# Side-chain swaps at an antibody interface with DDX59

A leucine on a helix of the target, the human probable ATP-dependent RNA helicase DDX59, lies against four heavy-chain side chains of the starting antibody Fv. Around it are more hydrophobic residues and a mix of lysines and acidic groups.

Target sequence: NVRQIILWVEDPAKKKKLFEILNDKKLFKPPVLVFVDCKLGADLLSEAVQKITGLKSISIHSEKSQIERKNILKGLLEGDYEVVVSTGVLGRGLDLISVRLVVNFDMPSSMDEYVHQIGRVGRLGQNGTAITFINNNSKRLFWDIAKRVKPTGSILPPQLLNSP

Starting design: VH: QVQLQESGPGLVKPSQTLSLTCTVSGYTFTDYWIHWVRQAPGQGLEWMGIINPSGGHTSYAQKFKDRLTISKDTSKNQVVLTMTNMDPVDTATYYCARLHASFYGNYFDYWGHGTLVTVSS VL: DIVMTQTPLSLPVTPGEPASISCRASQSVSRYLAWYQQKPGQAPRLLIYDASNRATGIPPRFSGSGYGTDFTLTINNIESEDAAYYFCQQRSRYPLTFGEGTKVEIK

Predicted structure:
Amino acid sequence: NVRQIILWVEDPAKKKKLFEILNDKKLFKPPVLVFVDCKLGADLLSEAVQKITGLKSISIHSEKSQIERKNILKGLLEGDYEVVVSTGVLGRGLDLISVRLVVNFDMPSSMDEYVHQIGRVGRLGQNGTAITFINNNSKRLFWDIAKRVKPTGSILPPQLLNSP
Amino acid sequence: QVQLQESGPGLVKPSQTLSLTCTVSGYTFTDYWIHWVRQAPGQGLEWMGIINPSGGHTSYAQKFKDRLTISKDTSKNQVVLTMTNMDPVDTATYYCARLHASFYGNYFDYWGHGTLVTVSS
Amino acid sequence: DIVMTQTPLSLPVTPGEPASISCRASQSVSRYLAWYQQKPGQAPRLLIYDASNRATGIPPRFSGSGYGTDFTLTINNIESEDAAYYFCQQRSRYPLTFGEGTKVEIK
């Protein structure tokens, strides 16, 4: 039972929007999983989250060892981290993680990946939210996004709906 | 005024260990990540590795990981590149560069002037 | 490692005319592409970040475009001072690889 929210956010505004979400007491339910499409960006964004919000934050991506990734995921489950910033391809460890809020800071490159990422939300009768930032960089996926999200009743951004 | 300055030996013999120092000023040392990039004469740029001076965490290009160490000395505002088993093909100008403050503008906004290291007997 | 391929490797230009340099990534780097200028004996200078944004102090004759794997640096109204090497760099995945460079020369 996943509430899918699509927000039109230009790249320079994504960081501010994320911090607004993390400060929103109705949306922020730690642990939070944030997906980005850049490994260096994951490292930098997790540091910015911790510095600006004070939330315990760390990055996870394929340049980290398997042992390190396992320890980070264990820490997420045990409450050592409130926000984990991840690139989208992490393998089996992430498949077992369930959270109440996912933020796709960057729209994934395929709808299969989108479905996988939002599938981290909601477990055992708990409601969950997946928020996705979109702009013209993901134009190829607009039809597929609309097809998937429109039946859920969520309001889509007009910039997405009015695209040719 | 932000400045980065590389220093170290200009000549190293084959098989010896190179130590280069990047001294920074004009900003808070621990706020920005530092990269090392080299350029062989007449050739392109080659990214070597990165350090976060706040925690000392590093990442290295696979090509260098067995002989490259990047470390820091916070009391001196310095990042140090150490590379073992130098070879004549390692002859290059070595640059340190600061990563831009905006996290989604990940690029090198300040560079040192570079220091030429020649590896020759 | 992501391989960045620049074309052309050498580009003779005439002042006042436009020039374009292409950069192709071996796999998608999204928007995380920077362009640098390097004059002889100098460190590289940032021109464009995030594929299309000019760095502070860079004249508007420099522009960048592209997303994913194919990127272009365009220099309109070439000036003699634009003779230099130009490099792209991807910032998506470690190691943060550079293109081979394009030498722009006044002909």

All structures described here, and all gains, losses and neutral effects, are computed rather than measured. Numbering is sequential along each chain and follows no antibody scheme. Each mutant is built on and compared with the parent sequence, meaning the best design up to that point.

## 1. Light-chain S92Q

Light-chain Ser92, in CDR-L3, forms a hydrogen bond between its backbone and that of target Lys39. When introduced into this binder, S92Q has essentially no effect on predicted binding, and it is not kept.

Gln92 preserves that bond and adds one to the backbone of target Asp37. The original contact uses only main-chain atoms, which probably explains why either side chain serves.

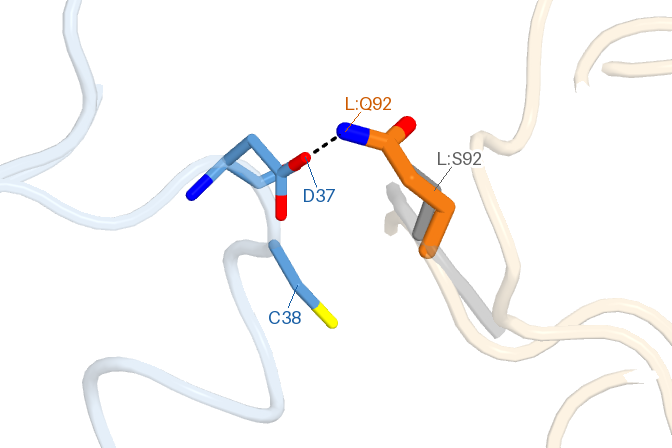
Light-chain S92Q beside target Asp37 and Cys38, with the old side chain in gray, the new one in orange and target residues in blue. These views use one predicted model apiece and draw its polar contacts as dashes; a bond that most other predictions lack is treated as absent in the text.

## 2. Heavy-chain N106V

Heavy-chain Asn106, in CDR-H3, is one of the four residues around the target's helical leucine, Leu44. The computed binding call for N106V is no change, so the asparagine stays.

Val106 also rests against Leu44. Making this contact more hydrophobic appears to offer little.

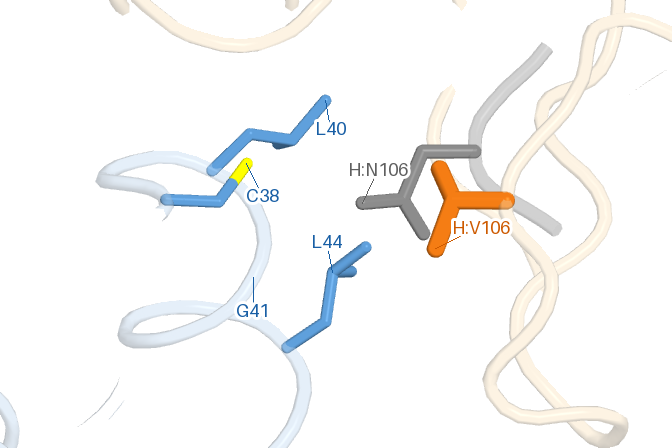
Heavy-chain N106V with target Cys38, Leu40, Gly41 and Leu44.

## 3. Heavy-chain N106E

The same asparagine beside target Leu44 now becomes glutamate. The predicted effect of N106E, judged against the parent sequence, is an improvement, and the swap is carried forward.

Glu106 keeps the Leu44 contact and forms a salt bridge with target Lys15. Since valine touches the leucine without benefit, the charge pair is the likely source of the gain.

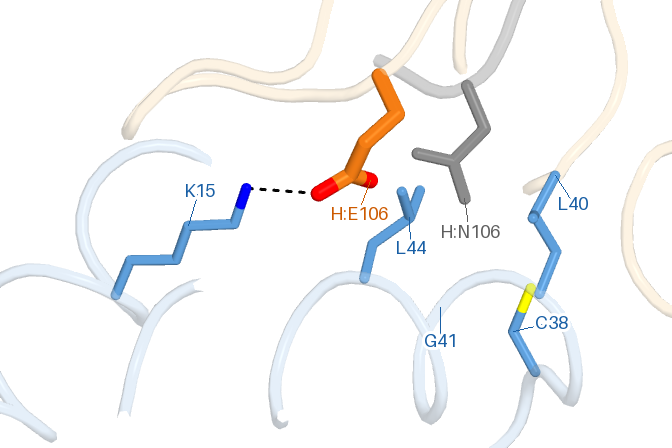
Heavy-chain N106E with target Lys15, Cys38, Leu40, Gly41 and Leu44.

## 4. Heavy-chain S54Y/light-chain Y94F

Heavy-chain Ser54, in CDR-H2, only grazes target Glu47 and Lys51. Light-chain Tyr94, in CDR-L3, lies against target Lys39, Leu40 and Glu63 and hydrogen-bonds to Asp43. The takeaway for S54Y/Y94F is that predicted binding deteriorates sharply, and both swaps are dropped.

The mutant cannot be placed reliably on the target, so its contacts are unknown. One swap adds bulk and the other removes a hydroxyl, but their effects cannot be separated.

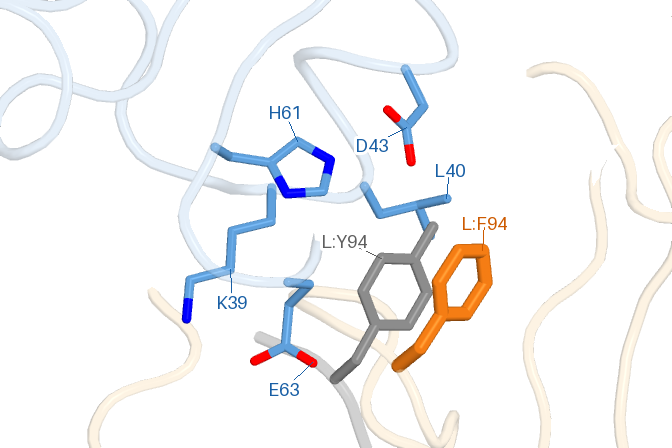
Light-chain Y94F with target Lys39, Leu40, Asp43, His61 and Glu63.

## 5. Heavy-chain S102D/Y104S

In CDR-H3, heavy-chain Ser102 makes a backbone hydrogen bond to target Lys15, and heavy-chain Tyr104 leans on target Pro12. With S102D/Y104S, the modelled hold of the binder on the target tightens, and both swaps enter the parent sequence.

Asp102 keeps the backbone bond, Ser104 hardly reaches Pro12, and heavy-chain Phe103 gains contact with target Lys16. A negative charge may suit this lysine-rich helix, or the loop may settle differently, but neither swap is tested alone.

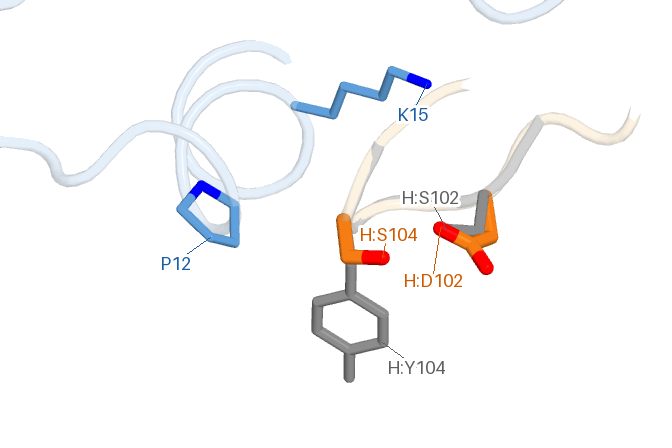
Heavy-chain S102D/Y104S with target Pro12 and Lys15.

## 6. Light-chain Y32I

Light-chain Tyr32, in CDR-L1, hydrogen-bonds to target Asp37 and Asp106 while resting against Asp37 and Cys38. When introduced into this binder, Y32I is predicted to impair binding severely, so the tyrosine remains.

No dependable bound structure emerges. Isoleucine has neither a flat ring nor a hydroxyl, and it probably cannot replace the tyrosine's combination of packing and hydrogen bonding.

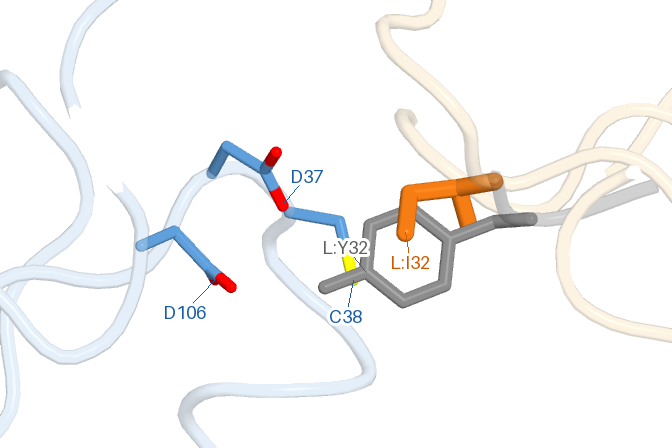
Light-chain Y32I with target Asp37, Cys38 and Asp106.

## 7. Heavy-chain N52Y/light-chain R93K

Heavy-chain Asn52, in CDR-H2, hydrogen-bonds to target Glu47. Light-chain Arg93, in CDR-L3, places its positive charge near that of target Lys39. The computed binding call for N52Y/R93K is a loss, and the pair is set aside.

Tyr52 touches Glu47 without a hydrogen bond, and heavy-chain Trp33 loses its own bond to that glutamate. Lys93, still positive, only brushes Lys39. The missing bonds to Glu47 are a plausible cause, although either swap could contribute.

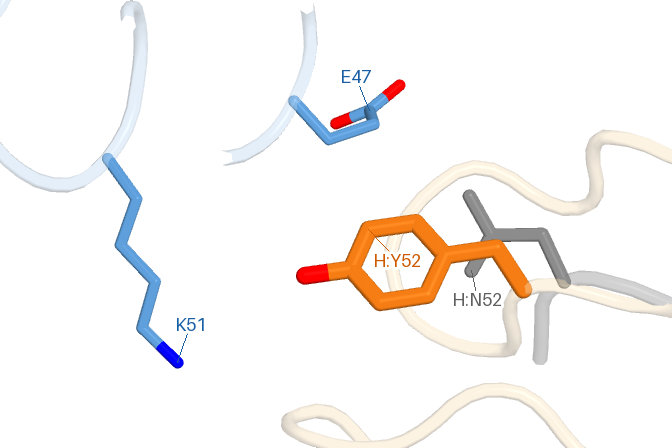
Heavy-chain N52Y with target Glu47 and Lys51.

## 8. Heavy-chain S104W/light-chain R93E

Heavy-chain Ser104 has marginal contact with target Pro12, and light-chain Arg93 sits near the similarly charged target Lys39. Judged against the parent sequence, the predicted effect of S104W/R93E is neutral, and neither swap is retained.

Despite its size, Trp104 makes little contact with Pro12. Glu93 lies against Lys39 and forms a salt bridge with it. The contacts do not explain why this apparently favorable pairing brings no net gain.

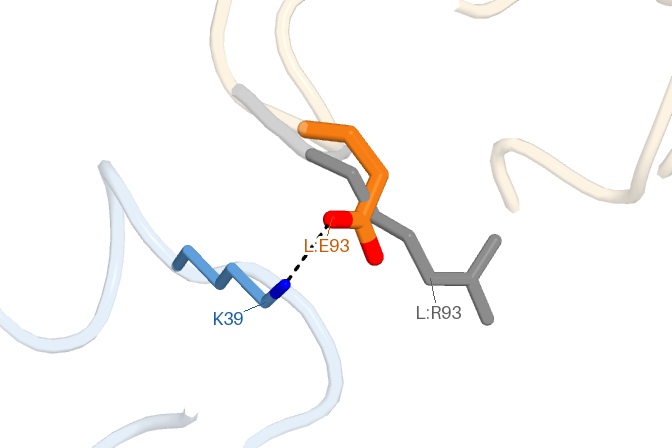
Light-chain R93E with target Lys39.

## 9. Heavy-chain N52E

This mutant changes only heavy-chain Asn52, a hydrogen-bond partner of target Glu47. For N52E, the upshot is that predicted binding deteriorates greatly, and the parent sequence stands.

Glu52 puts its negative charge against Glu47, and heavy-chain Trp33 again loses its bond to that residue. New hydrogen bonds from heavy-chain Ser54 to Glu47 and from heavy-chain Thr30 to target Lys51 apparently do not compensate. Both replacements of Asn52 disturb the bonding around Glu47, and repulsion may explain the larger loss here.

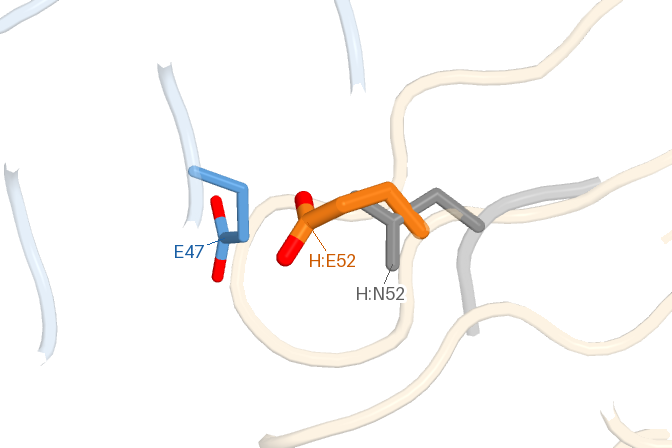
Heavy-chain N52E with target Glu47.

## 10. Light-chain R93W

Light-chain Arg93, close to the positive charge of target Lys39, gives way to an uncharged aromatic residue. With R93W, the binder's hold on the target is expected to loosen, and the swap is discarded.

Trp93 spreads across target Lys39, Leu40, His61 and Glu63. Meanwhile, light-chain Tyr32 loses its bond to target Asp106, light-chain Tyr94 leaves Lys39, and heavy-chain Leu99 leaves Leu40. The large ring may make its contacts at the expense of more useful ones.

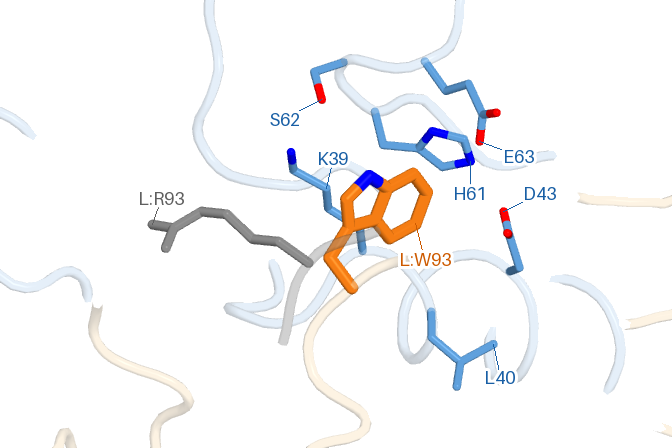
Light-chain R93W with target Lys39, Leu40, Asp43, His61, Ser62 and Glu63.

## 11. Heavy-chain A101W/light-chain R93D

Heavy-chain Ala101, in CDR-H3, scarcely reaches target Lys15, while light-chain Arg93 still faces target Lys39. The computed binding call for A101W/R93D is a gain, and this mutant becomes the parent sequence.

Trp101 lies against target Lys15, Leu44, Ala48 and Ile52, and heavy-chain Gly105 gains a backbone hydrogen bond to Lys15. Asp93 forms a salt bridge with Lys39, though it also sits near the negative target Glu63. Both the hydrophobic packing and the charge reversal may help, but no mutant isolates either, and a similar salt bridge brings no net gain in S104W/R93E.

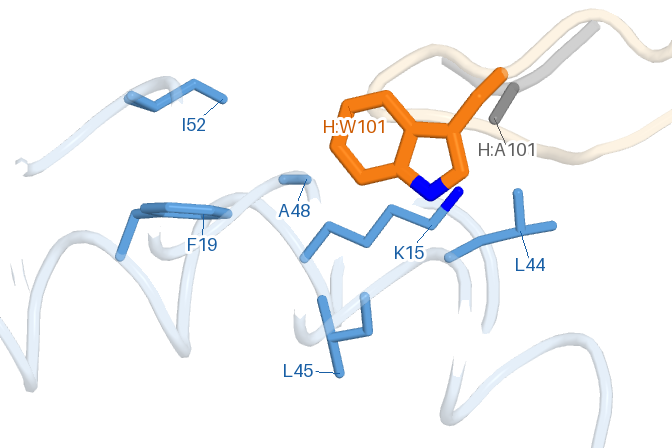
Heavy-chain A101W with target Lys15, Phe19, Leu44, Leu45, Ala48 and Ile52.

## 12. Light-chain Y94N

Light-chain Tyr94 contacts target Lys39, Leu40 and Glu63 and hydrogen-bonds to Asp43. When introduced into this binder, Y94N leaves predicted binding about the same, and it is not adopted.

Of those partners, Asn94 keeps only Glu63, to which it and heavy-chain Ser59 now form hydrogen bonds. These may offset the lost contacts. The bond to Asp43 therefore seems dispensable here, which argues against blaming its removal alone for the S54Y/Y94F result.

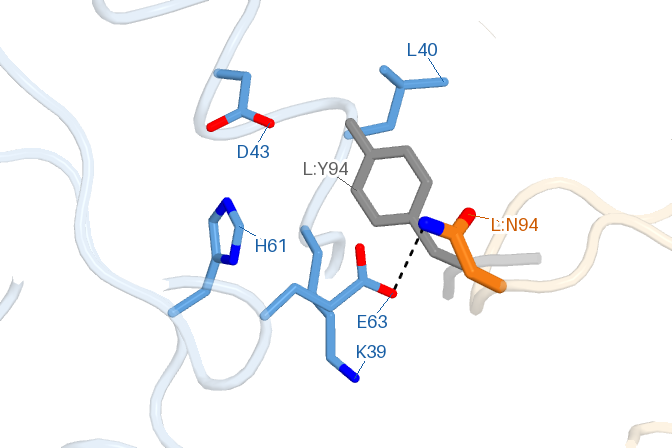
Light-chain Y94N with target Lys39, Leu40, Asp43, His61 and Glu63.

## 13. Heavy-chain G105Y/light-chain L96F

Heavy-chain Gly105, in CDR-H3, bonds through its backbone to target Lys15. Light-chain Leu96, in CDR-L3, just skims target Leu40. Relative to the parent sequence, the predicted effect of G105Y/L96F is a reduction in binding, and neither swap is kept.

Tyr105 meets target Pro12 but lacks the bond to Lys15, while Phe96 rests on Leu40. Heavy-chain Trp101 and Phe103 lose contact with target Ile52 and Lys15, respectively. Added bulk at either position may shift CDR-H3 from its preferred fit.

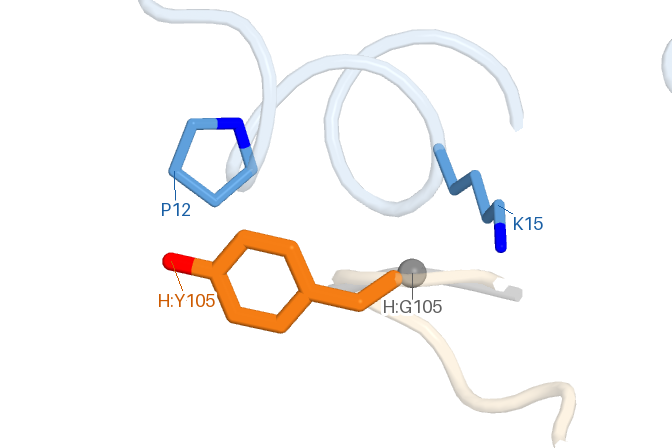
Heavy-chain G105Y with target Pro12 and Lys15.

## 14. Light-chain R31K

Light-chain Arg31, in CDR-L1, forms salt bridges with target Asp11 and Asp106 and lies near the positive target Lys14. With R31K, the modelled hold on the target is essentially unchanged, and the arginine stays.

Lys31 keeps the Asp11 bridge but no longer pairs with Asp106 or approaches Lys14. The lost attraction and the relieved repulsion may roughly cancel.

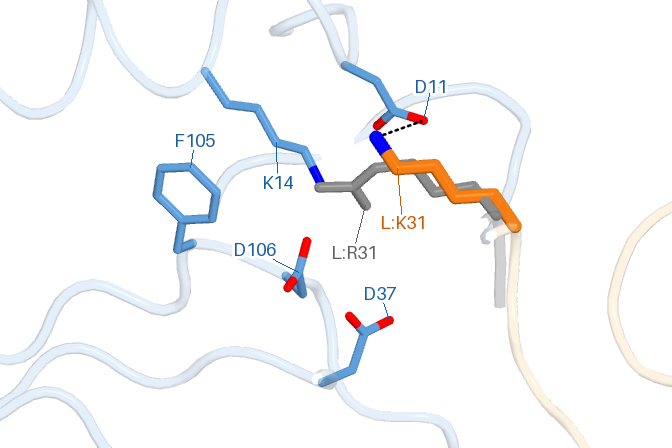
Light-chain R31K with target Asp11, Lys14, Asp37, Phe105 and Asp106.

## The best design and what the target favors

The best design is mutant 11, which carries heavy-chain A101W/S102D/Y104S/N106E and light-chain R93D. It ranks far above the start in predicted binding, and its interface is modelled with confidence.

Final sequence: VH: QVQLQESGPGLVKPSQTLSLTCTVSGYTFTDYWIHWVRQAPGQGLEWMGIINPSGGHTSYAQKFKDRLTISKDTSKNQVVLTMTNMDPVDTATYYCARLHWDFSGEYFDYWGHGTLVTVSS VL: DIVMTQTPLSLPVTPGEPASISCRASQSVSRYLAWYQQKPGQAPRLLIYDASNRATGIPPRFSGSGYGTDFTLTINNIESEDAAYYFCQQRSDYPLTFGEGTKVEIK

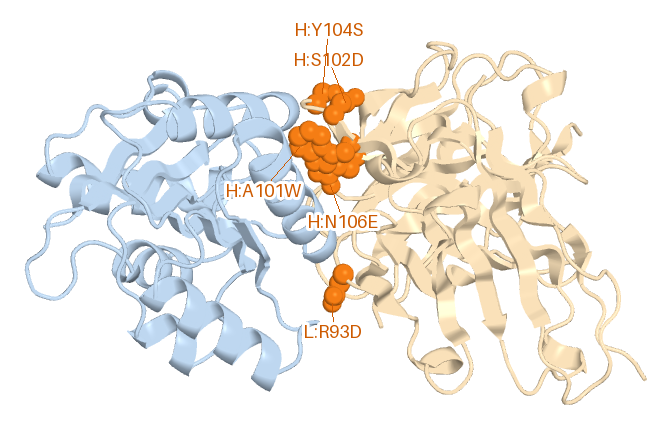
The whole final complex, with the target in pale blue, the binder in pale orange and side chains that differ from the start as orange spheres.

On the heavy-chain side, the predictions favor a CDR-H3 that combines aromatic and acidic residues. Trp101 and Phe103, together with Leu99 and Trp33 of CDR-H1, cover the hydrophobic surface formed by target Phe19, Leu40, Leu44, Ala48 and Ile52. Heavy-chain Glu106, paired with target Lys15, is the only gain traced to a single swap. Heavy-chain Asp102 and Gly105 engage the same lysine through their backbones. The support for Asp102 and Ser104 applies to them as a pair.

The target's acidic residues are best met, in these models, by hydrogen-bond donors or positive charges. Heavy-chain Trp33 and Asn52 serve target Glu47, light-chain Tyr32 serves target Asp37 and Asp106, and either arginine or lysine at light-chain position 31 pairs with target Asp11. An acidic residue at light-chain position 93 complements target Lys39, although its separate benefit is unproven. Light-chain positions 92 and 94 tolerate glutamine and asparagine, respectively.

The predictions weigh most heavily against an acid at heavy-chain position 52, isoleucine in place of light-chain Tyr32, and the S54Y/Y94F pair. They also disfavor R93W, N52Y/R93K and G105Y/L96F, in which new aromatic contacts come with the loss of established ones.